The target is adenylyl-sulfate kinase from Dyadobacter.

Target sequence: MKAHQKGMVVWLLGHSGAGKSTLAQMVARQLETDGYRTLSLDGDVVRAGMNSDLGFSDADRLENIRRVAELCKILLEKDLIVICSFITPMQSHRDLLRQTLGDRYLEIYLECPISICEQRDVKGLYRKARNHEIENFTGIGSGFEVPLHPDLIVPTALWQLEECAGQIYRLAISTQS

Starting binder: SRAQVLVFAEVMLSSDEKERRILYLFLGGNDKADEYLKELKELDEEEYEKMKEIYEELRKEMEQ

The two are predicted to dock like this:
Amino acid sequence: MKAHQKGMVVWLLGHSGAGKSTLAQMVARQLETDGYRTLSLDGDVVRAGMNSDLGFSDADRLENIRRVAELCKILLEKDLIVICSFITPMQSHRDLLRQTLGDRYLEIYLECPISICEQRDVKGLYRKARNHEIENFTGIGSGFEVPLHPDLIVPTALWQLEECAGQIYRLAISTQS
Amino acid sequence: SRAQVLVFAEVMLSSDEKERRILYLFLGGNDKADEYLKELKELDEEEYEKMKEIYEELRKEMEQ
């Protein structure tokens, strides 16, 4: 059932509403079907638990990423495929991840124009940010830097989710002998 | 997912006490631990008994 595997971090980044959680779940399911051992780390879940002491200042956003990177190191030592879904808006966040995780870090950018993400507004978060109920919300009250050198760009506004998940899955298994 | 519940148990059992503390906090502490243990019991009662003992020790430490 379980395949022999090498620890890797599959890091999905992009705006709220770009499809990070949905694609993470689809990719995890595909990997599980093939016998891979995976764990998923989600930005909303982590902030509700491990990082519940952190806000949305620039310093707190960076500290959130730093803590998750250290958790990923523990999981990589167990040779897990770790699937992460975090907005990760700044290049400095991605630089920290690459510095910490090295060649075990796959950077996957879910490309979706913020106007389409805001139109979707599944959780009502963009509406709350526009009404000043949320401060420093990425894309409304704080910036998002387009990644310079992602390992994969997935255009979620253009492709079907199954195709997006398939591309992510193929990149992930390409790292396995 | 159900597969990830079993993977998390395997990770916890193979980790030292410092790593277990980090993993427990990632799970969401006491509130989420009960949900996790319930799901684990349905999947693997032997692993559940081992994890229950670990969680009891972690809860004592967290209350202090």

Every structure and effect on binding described here is computed, not measured in an experiment.

Is Q4E/F8Q/E19R/F26I predicted to disrupt the binder's association with the target? Yes, severely, leaving no reliable pose. In the parent, here the starting binder, Q4 hydrogen-bonds to target T38 and S40, F8 rests on L39, E19 forms a salt bridge with K78, and F26 lies against L41, V46, M50 and L71. The mutant alters polar and greasy contacts together, so no single replacement can be blamed.

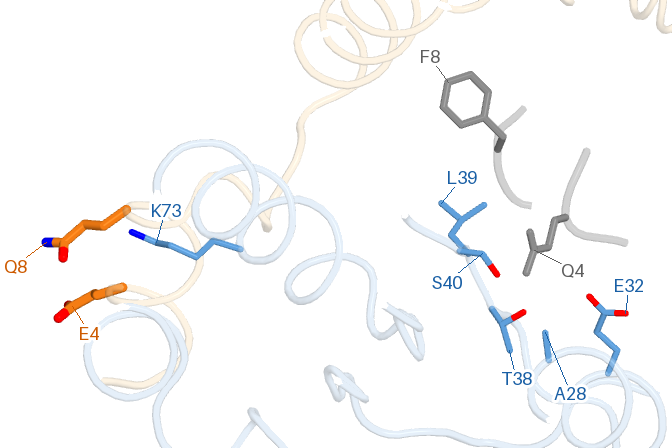
Q4E and F8Q overlaid on the parent's pose near target T38, L39 and S40, with old side chains gray, new ones orange and target residues blue. Each close-up shows one of several predicted models, with close polar atoms joined by dashes; the text counts only contacts that most of the models share.

Does E10L make this a weaker binder in the model? Yes, far weaker, with no dependable placement. Binder E10 only grazes target R37, which hardly explains so large a loss. Its negative charge may complement the arginine from a distance, as leucine cannot.

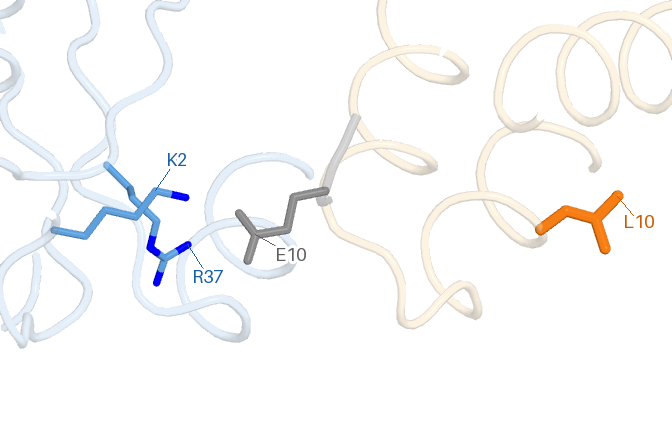
E10L overlaid on the parent's pose, near target K2 and R37.

I need a binder at least as good as the parent. Does A3N/V5T/V11A/F26Y clear that bar? Yes, it is predicted to surpass it, and becomes the parent. Binder N3 still touches target E32, T5 has no steady contact, and Y26 keeps the phenylalanine's four partners. A11 retains target K78 but loses L80, and binder S14 loses its backbone hydrogen bond to K78. These contacts do not explain the gain, and no one replacement can take the credit.

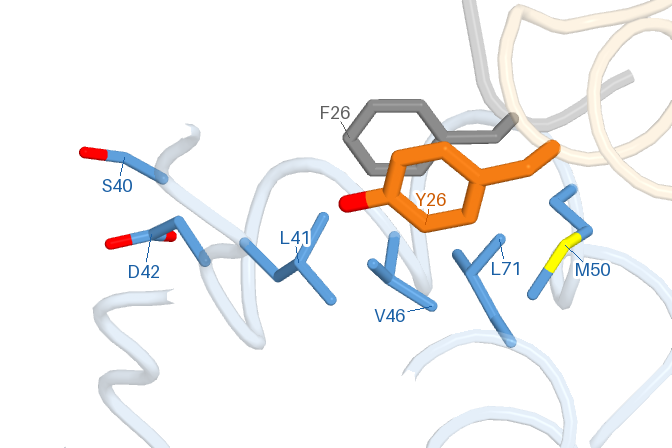
F26Y beside target S40, L41, V46, M50 and L71.

After Y55F, how well is the binder expected to bind? Probably better than before, and the replacement is kept. Position 55, in the binder's fourth helix, makes no steady target contact with or without its hydroxyl. Binder I22 does gain a contact with target L71, so the effect may be indirect, through the way the helices settle together.

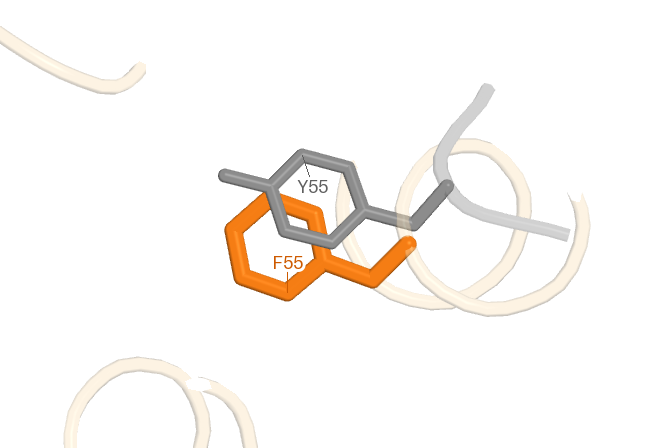
Y55F, with no target residue close enough to draw.

Does Q4N/E10Q/A11G/L23Y disrupt the modelled association? Yes, badly, and no convincing pose remains. Asparagine keeps the amide of binder Q4 but may be too short to reach target T38 and S40. The mutant also removes a charge near target R37, puts a helix-loosening glycine against K78, and adds bulk where binder L23 brushed L71 and L75. Any of these could contribute.

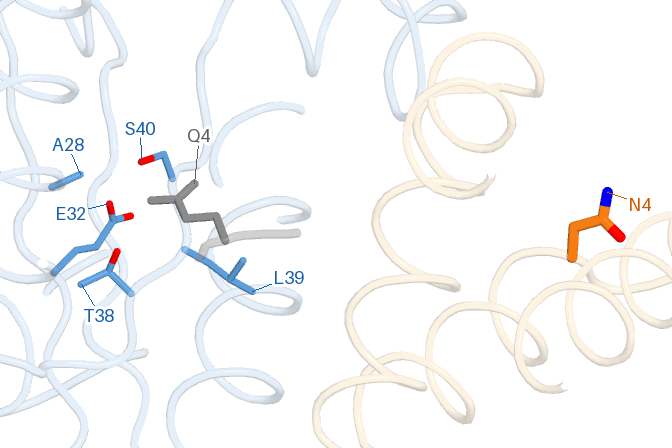
Q4N overlaid on the parent's pose, near target T38, L39 and S40.

Is S1A/Q4I/F8R/I22T predicted to make a weaker binder? Yes, much weaker, with its position on the target uncertain. The first two replacements remove side chains that hydrogen-bond to target E32, T38 and S40. The other two put polar groups where binder F8 skimmed target L39 and I22 met L71 and I74. Both kinds of mismatch are plausible causes.

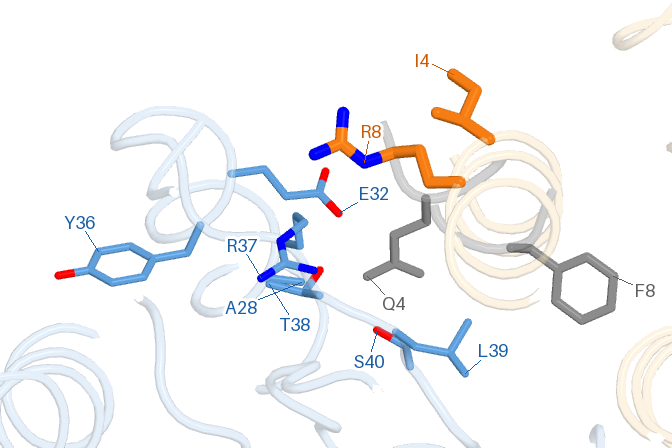
Q4I and F8R near target E32, R37, T38, L39 and S40.

Does V7I at least equal the parent? Yes, it roughly matches it in predicted binding, and valine stays. Both side chains sit in the binder's first helix against target R37, L39 and L80. This largely greasy spot seems to have room for an extra carbon without rewarding it.

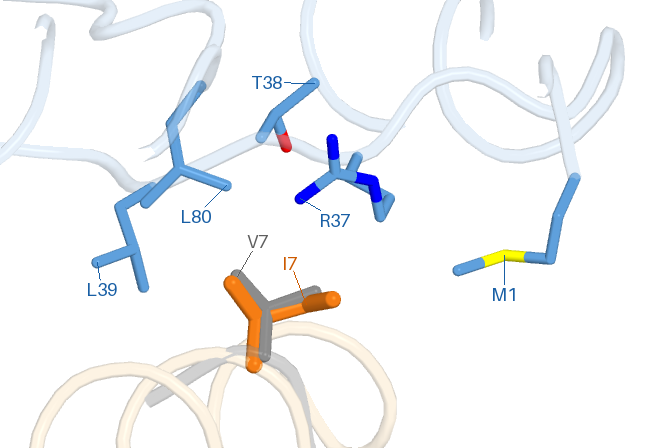
V7I against target R37, L39 and L80.

How well should the binder bind after Q4M? Probably far less well than before, as the model finds no trustworthy pose. This mutant isolates binder position 4. Methionine has similar reach to glutamine but lacks the amide that hydrogen-bonds to target T38 and S40, including the S40 backbone. The target's strand apparently needs a polar partner here, which may also help explain the earlier losses with Q4 replaced.

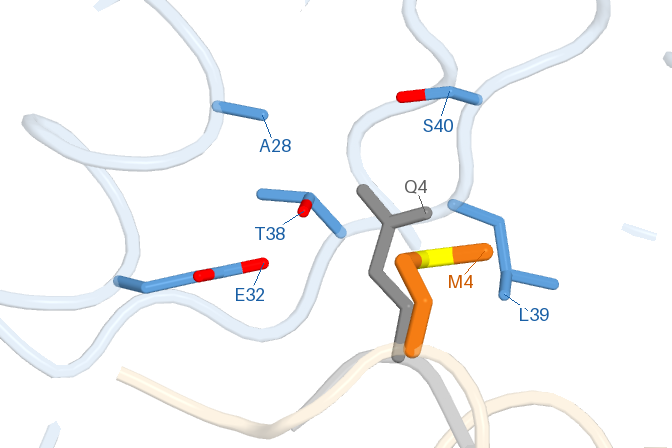
Q4M overlaid on the parent's pose, near target T38, L39 and S40.

Does N3I disrupt association in the prediction? No, association is essentially unaffected, and the parent is retained. Isoleucine leans on target E32 as asparagine does, while binder I22 loses its contact with target L71. Alanine also touched E32 from here, suggesting that this position needs no particular chemistry.

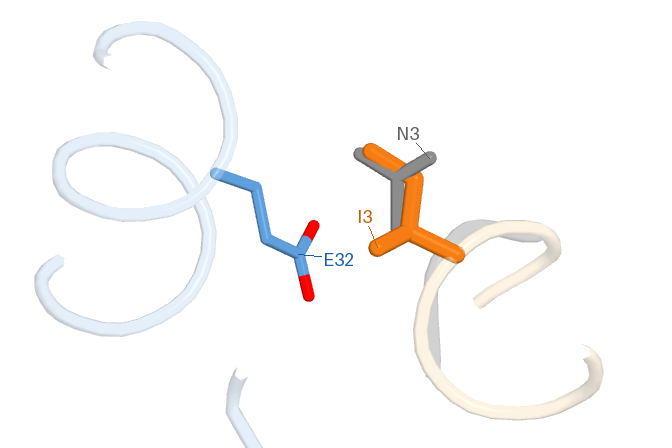
N3I next to target E32.

Does L25A/G29N/E39A weaken computed binding? No, it strengthens it, and this mutant becomes the parent. Shortening binder L25 leaves only a glancing contact with target M50, while positions 29 and 39 have no steady partner before or after. Binder F8 regains its packing on target L39, hinting at a small change in seating. The large side chain at 25 seems dispensable, though the source of the gain is unresolved.

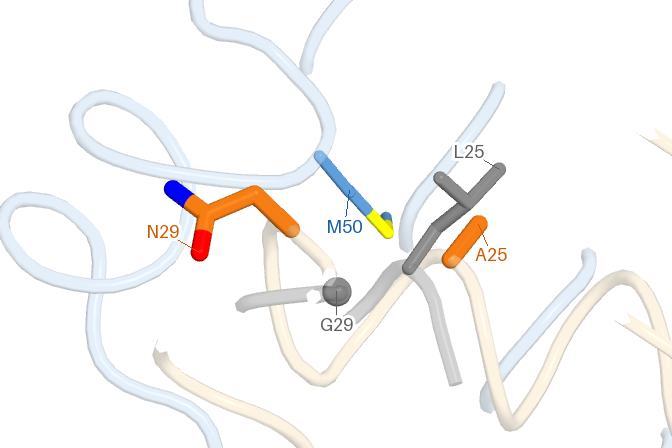
L25A and G29N, with target M50.

If the parent sets the bar, does Y26L clear it? No, it is predicted to fall far short. In the current parent, Y26 hydrogen-bonds to the backbone of target S40 and nestles against L41, V46 and L71. Leucine keeps only L71. The binder shifts, and its Q4 loses packing on target T38 and S40 and a hydrogen bond to S40. Since phenylalanine also covered this patch, the aromatic ring probably supplies the reach and breadth that hold the pose.

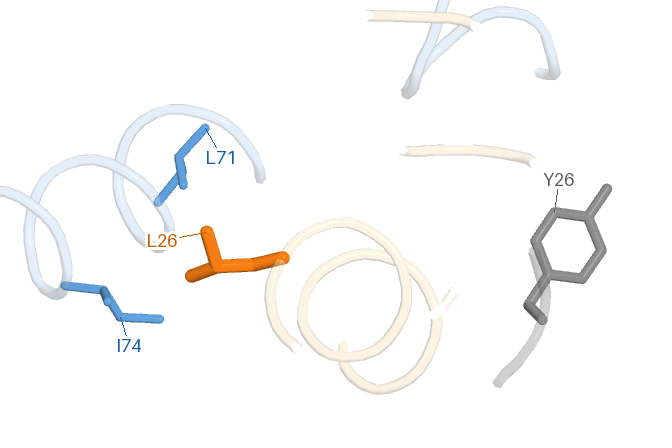
Y26L near target L71 and I74, with the parent overlaid on the mutant's pose.

What binding is expected after N3M/F8V/E19S/L23H? Probably much poorer than before, with no settled pose. Valine offers target L39 less surface than binder F8 did, serine cannot keep E19's salt bridge to target K78, and histidine brings polarity near target L71 and L75. Position 3 has been tolerant, so these three are likelier causes, but their effects cannot be separated.

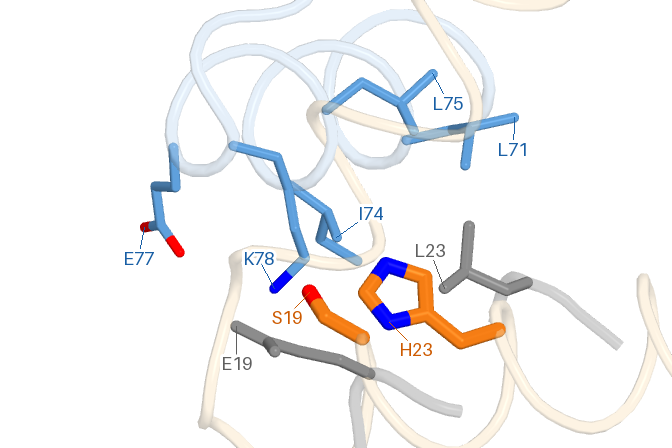
E19S and L23H overlaid on the parent's pose, near target L71, I74, L75, E77 and K78.

Does V7I/M12F/E53P disrupt predicted association? Yes, strongly. I7 keeps valine's partners, and neither position 12 nor 53 has a steady target contact. Binder Q4 gains a hydrogen bond to target E32 and E10 a salt bridge to R37, but N3 leaves E32 and E19 loses its bridge to K78. V7I alone was neutral in an earlier parent, so suspicion falls on the bulkier F12 or on a proline straining the fourth helix.

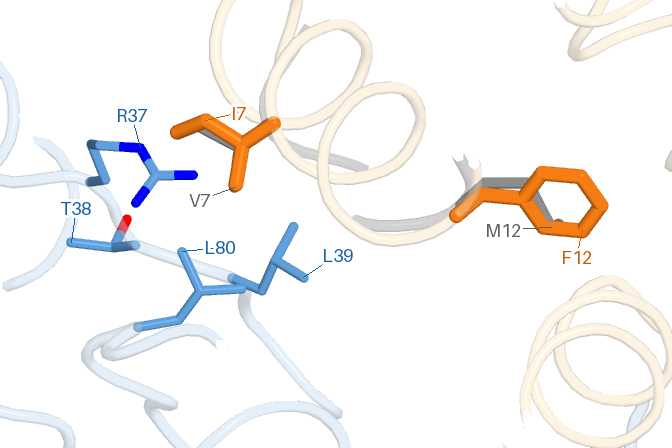
V7I and M12F, with target R37, T38, L39 and L80.

Is K32M/E45P/M51A a weaker binder by prediction? Yes, far weaker. None of the three original side chains has a steady target contact. Binder M32 now grazes target V45, L23 gains I74, and N3 loses E32, changes too modest to explain the drop. Proline at 45 or the smaller side chain at 51 may unsettle the binder's fourth helix.

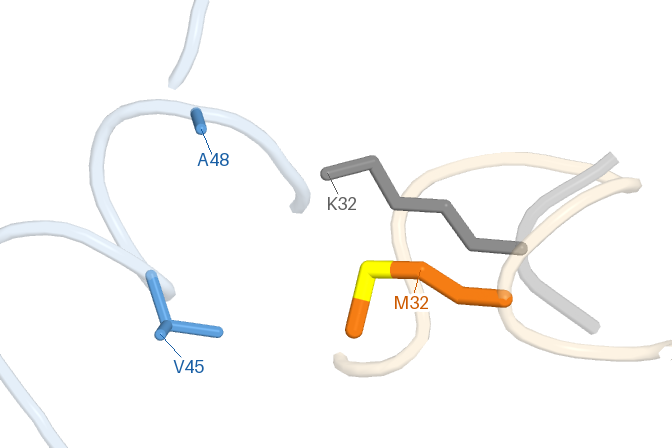
K32M near target V45 and A48.

Does Q4I/S14A/E19F/L23F meet the parent's standard? No, its predicted binding falls far below it, and no pose is credible. The mutant gives up binder Q4's hydrogen bonds to target T38 and S40 and E19's salt bridge to K78. It also enlarges L23 beside target L71 and L75, and alters S14, whose bond to K78, present again in this parent, uses the backbone. Given Q4M, losing the glutamine might alone be enough.

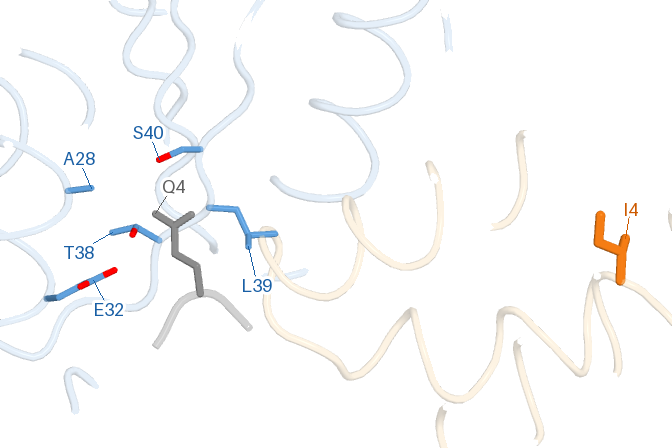
Q4I overlaid on the parent's pose, near target T38, L39 and S40.

The best design carries A3N/V5T/V11A/L25A/F26Y/G29N/E39A/Y55F. It has a confidently modelled interface and is predicted to bind far better than the starting binder.

Final binder: SRNQTLVFAEAMLSSDEKERRILYAYLGNNDKADEYLKALKELDEEEYEKMKEIFEELRKEMEQ

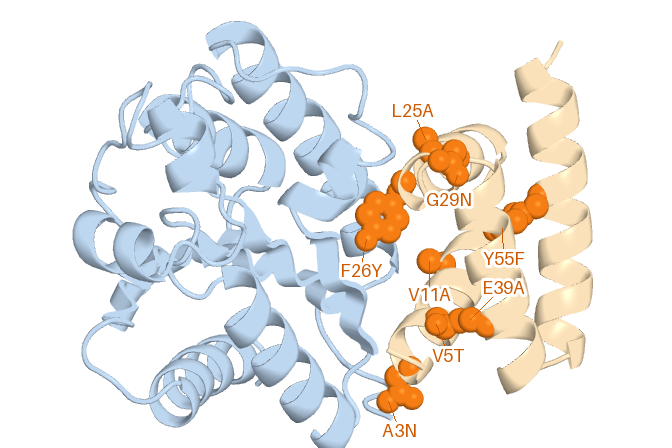
The final complex, with the target pale blue, the binder pale orange and side chains that differ from the start as orange spheres.

What does this target want from a binder? The predictions most clearly favor glutamine at binder position 4, hydrogen-bonding to target T38 and S40, and an aromatic ring at 26 against target L41, V46 and L71. Tyrosine there can also reach the S40 backbone. Valine or isoleucine at 7 suits target R37, L39 and L80. The best design also sets hydrophobic F8 on target L39 and I22 on L71 and I74, uses S1 to hydrogen-bond to target E32, and engages target K78 through S14, S15 and acidic E19, though none of these was tested alone.

Away from the main contacts, the predictions favor glutamate at binder position 10 and phenylalanine at 55, and tolerate variety at 3 and alanine at 11 and 25. They argue against a greasy side chain at 4, leucine at 10 or 26 and, less certainly, proline in the fourth helix.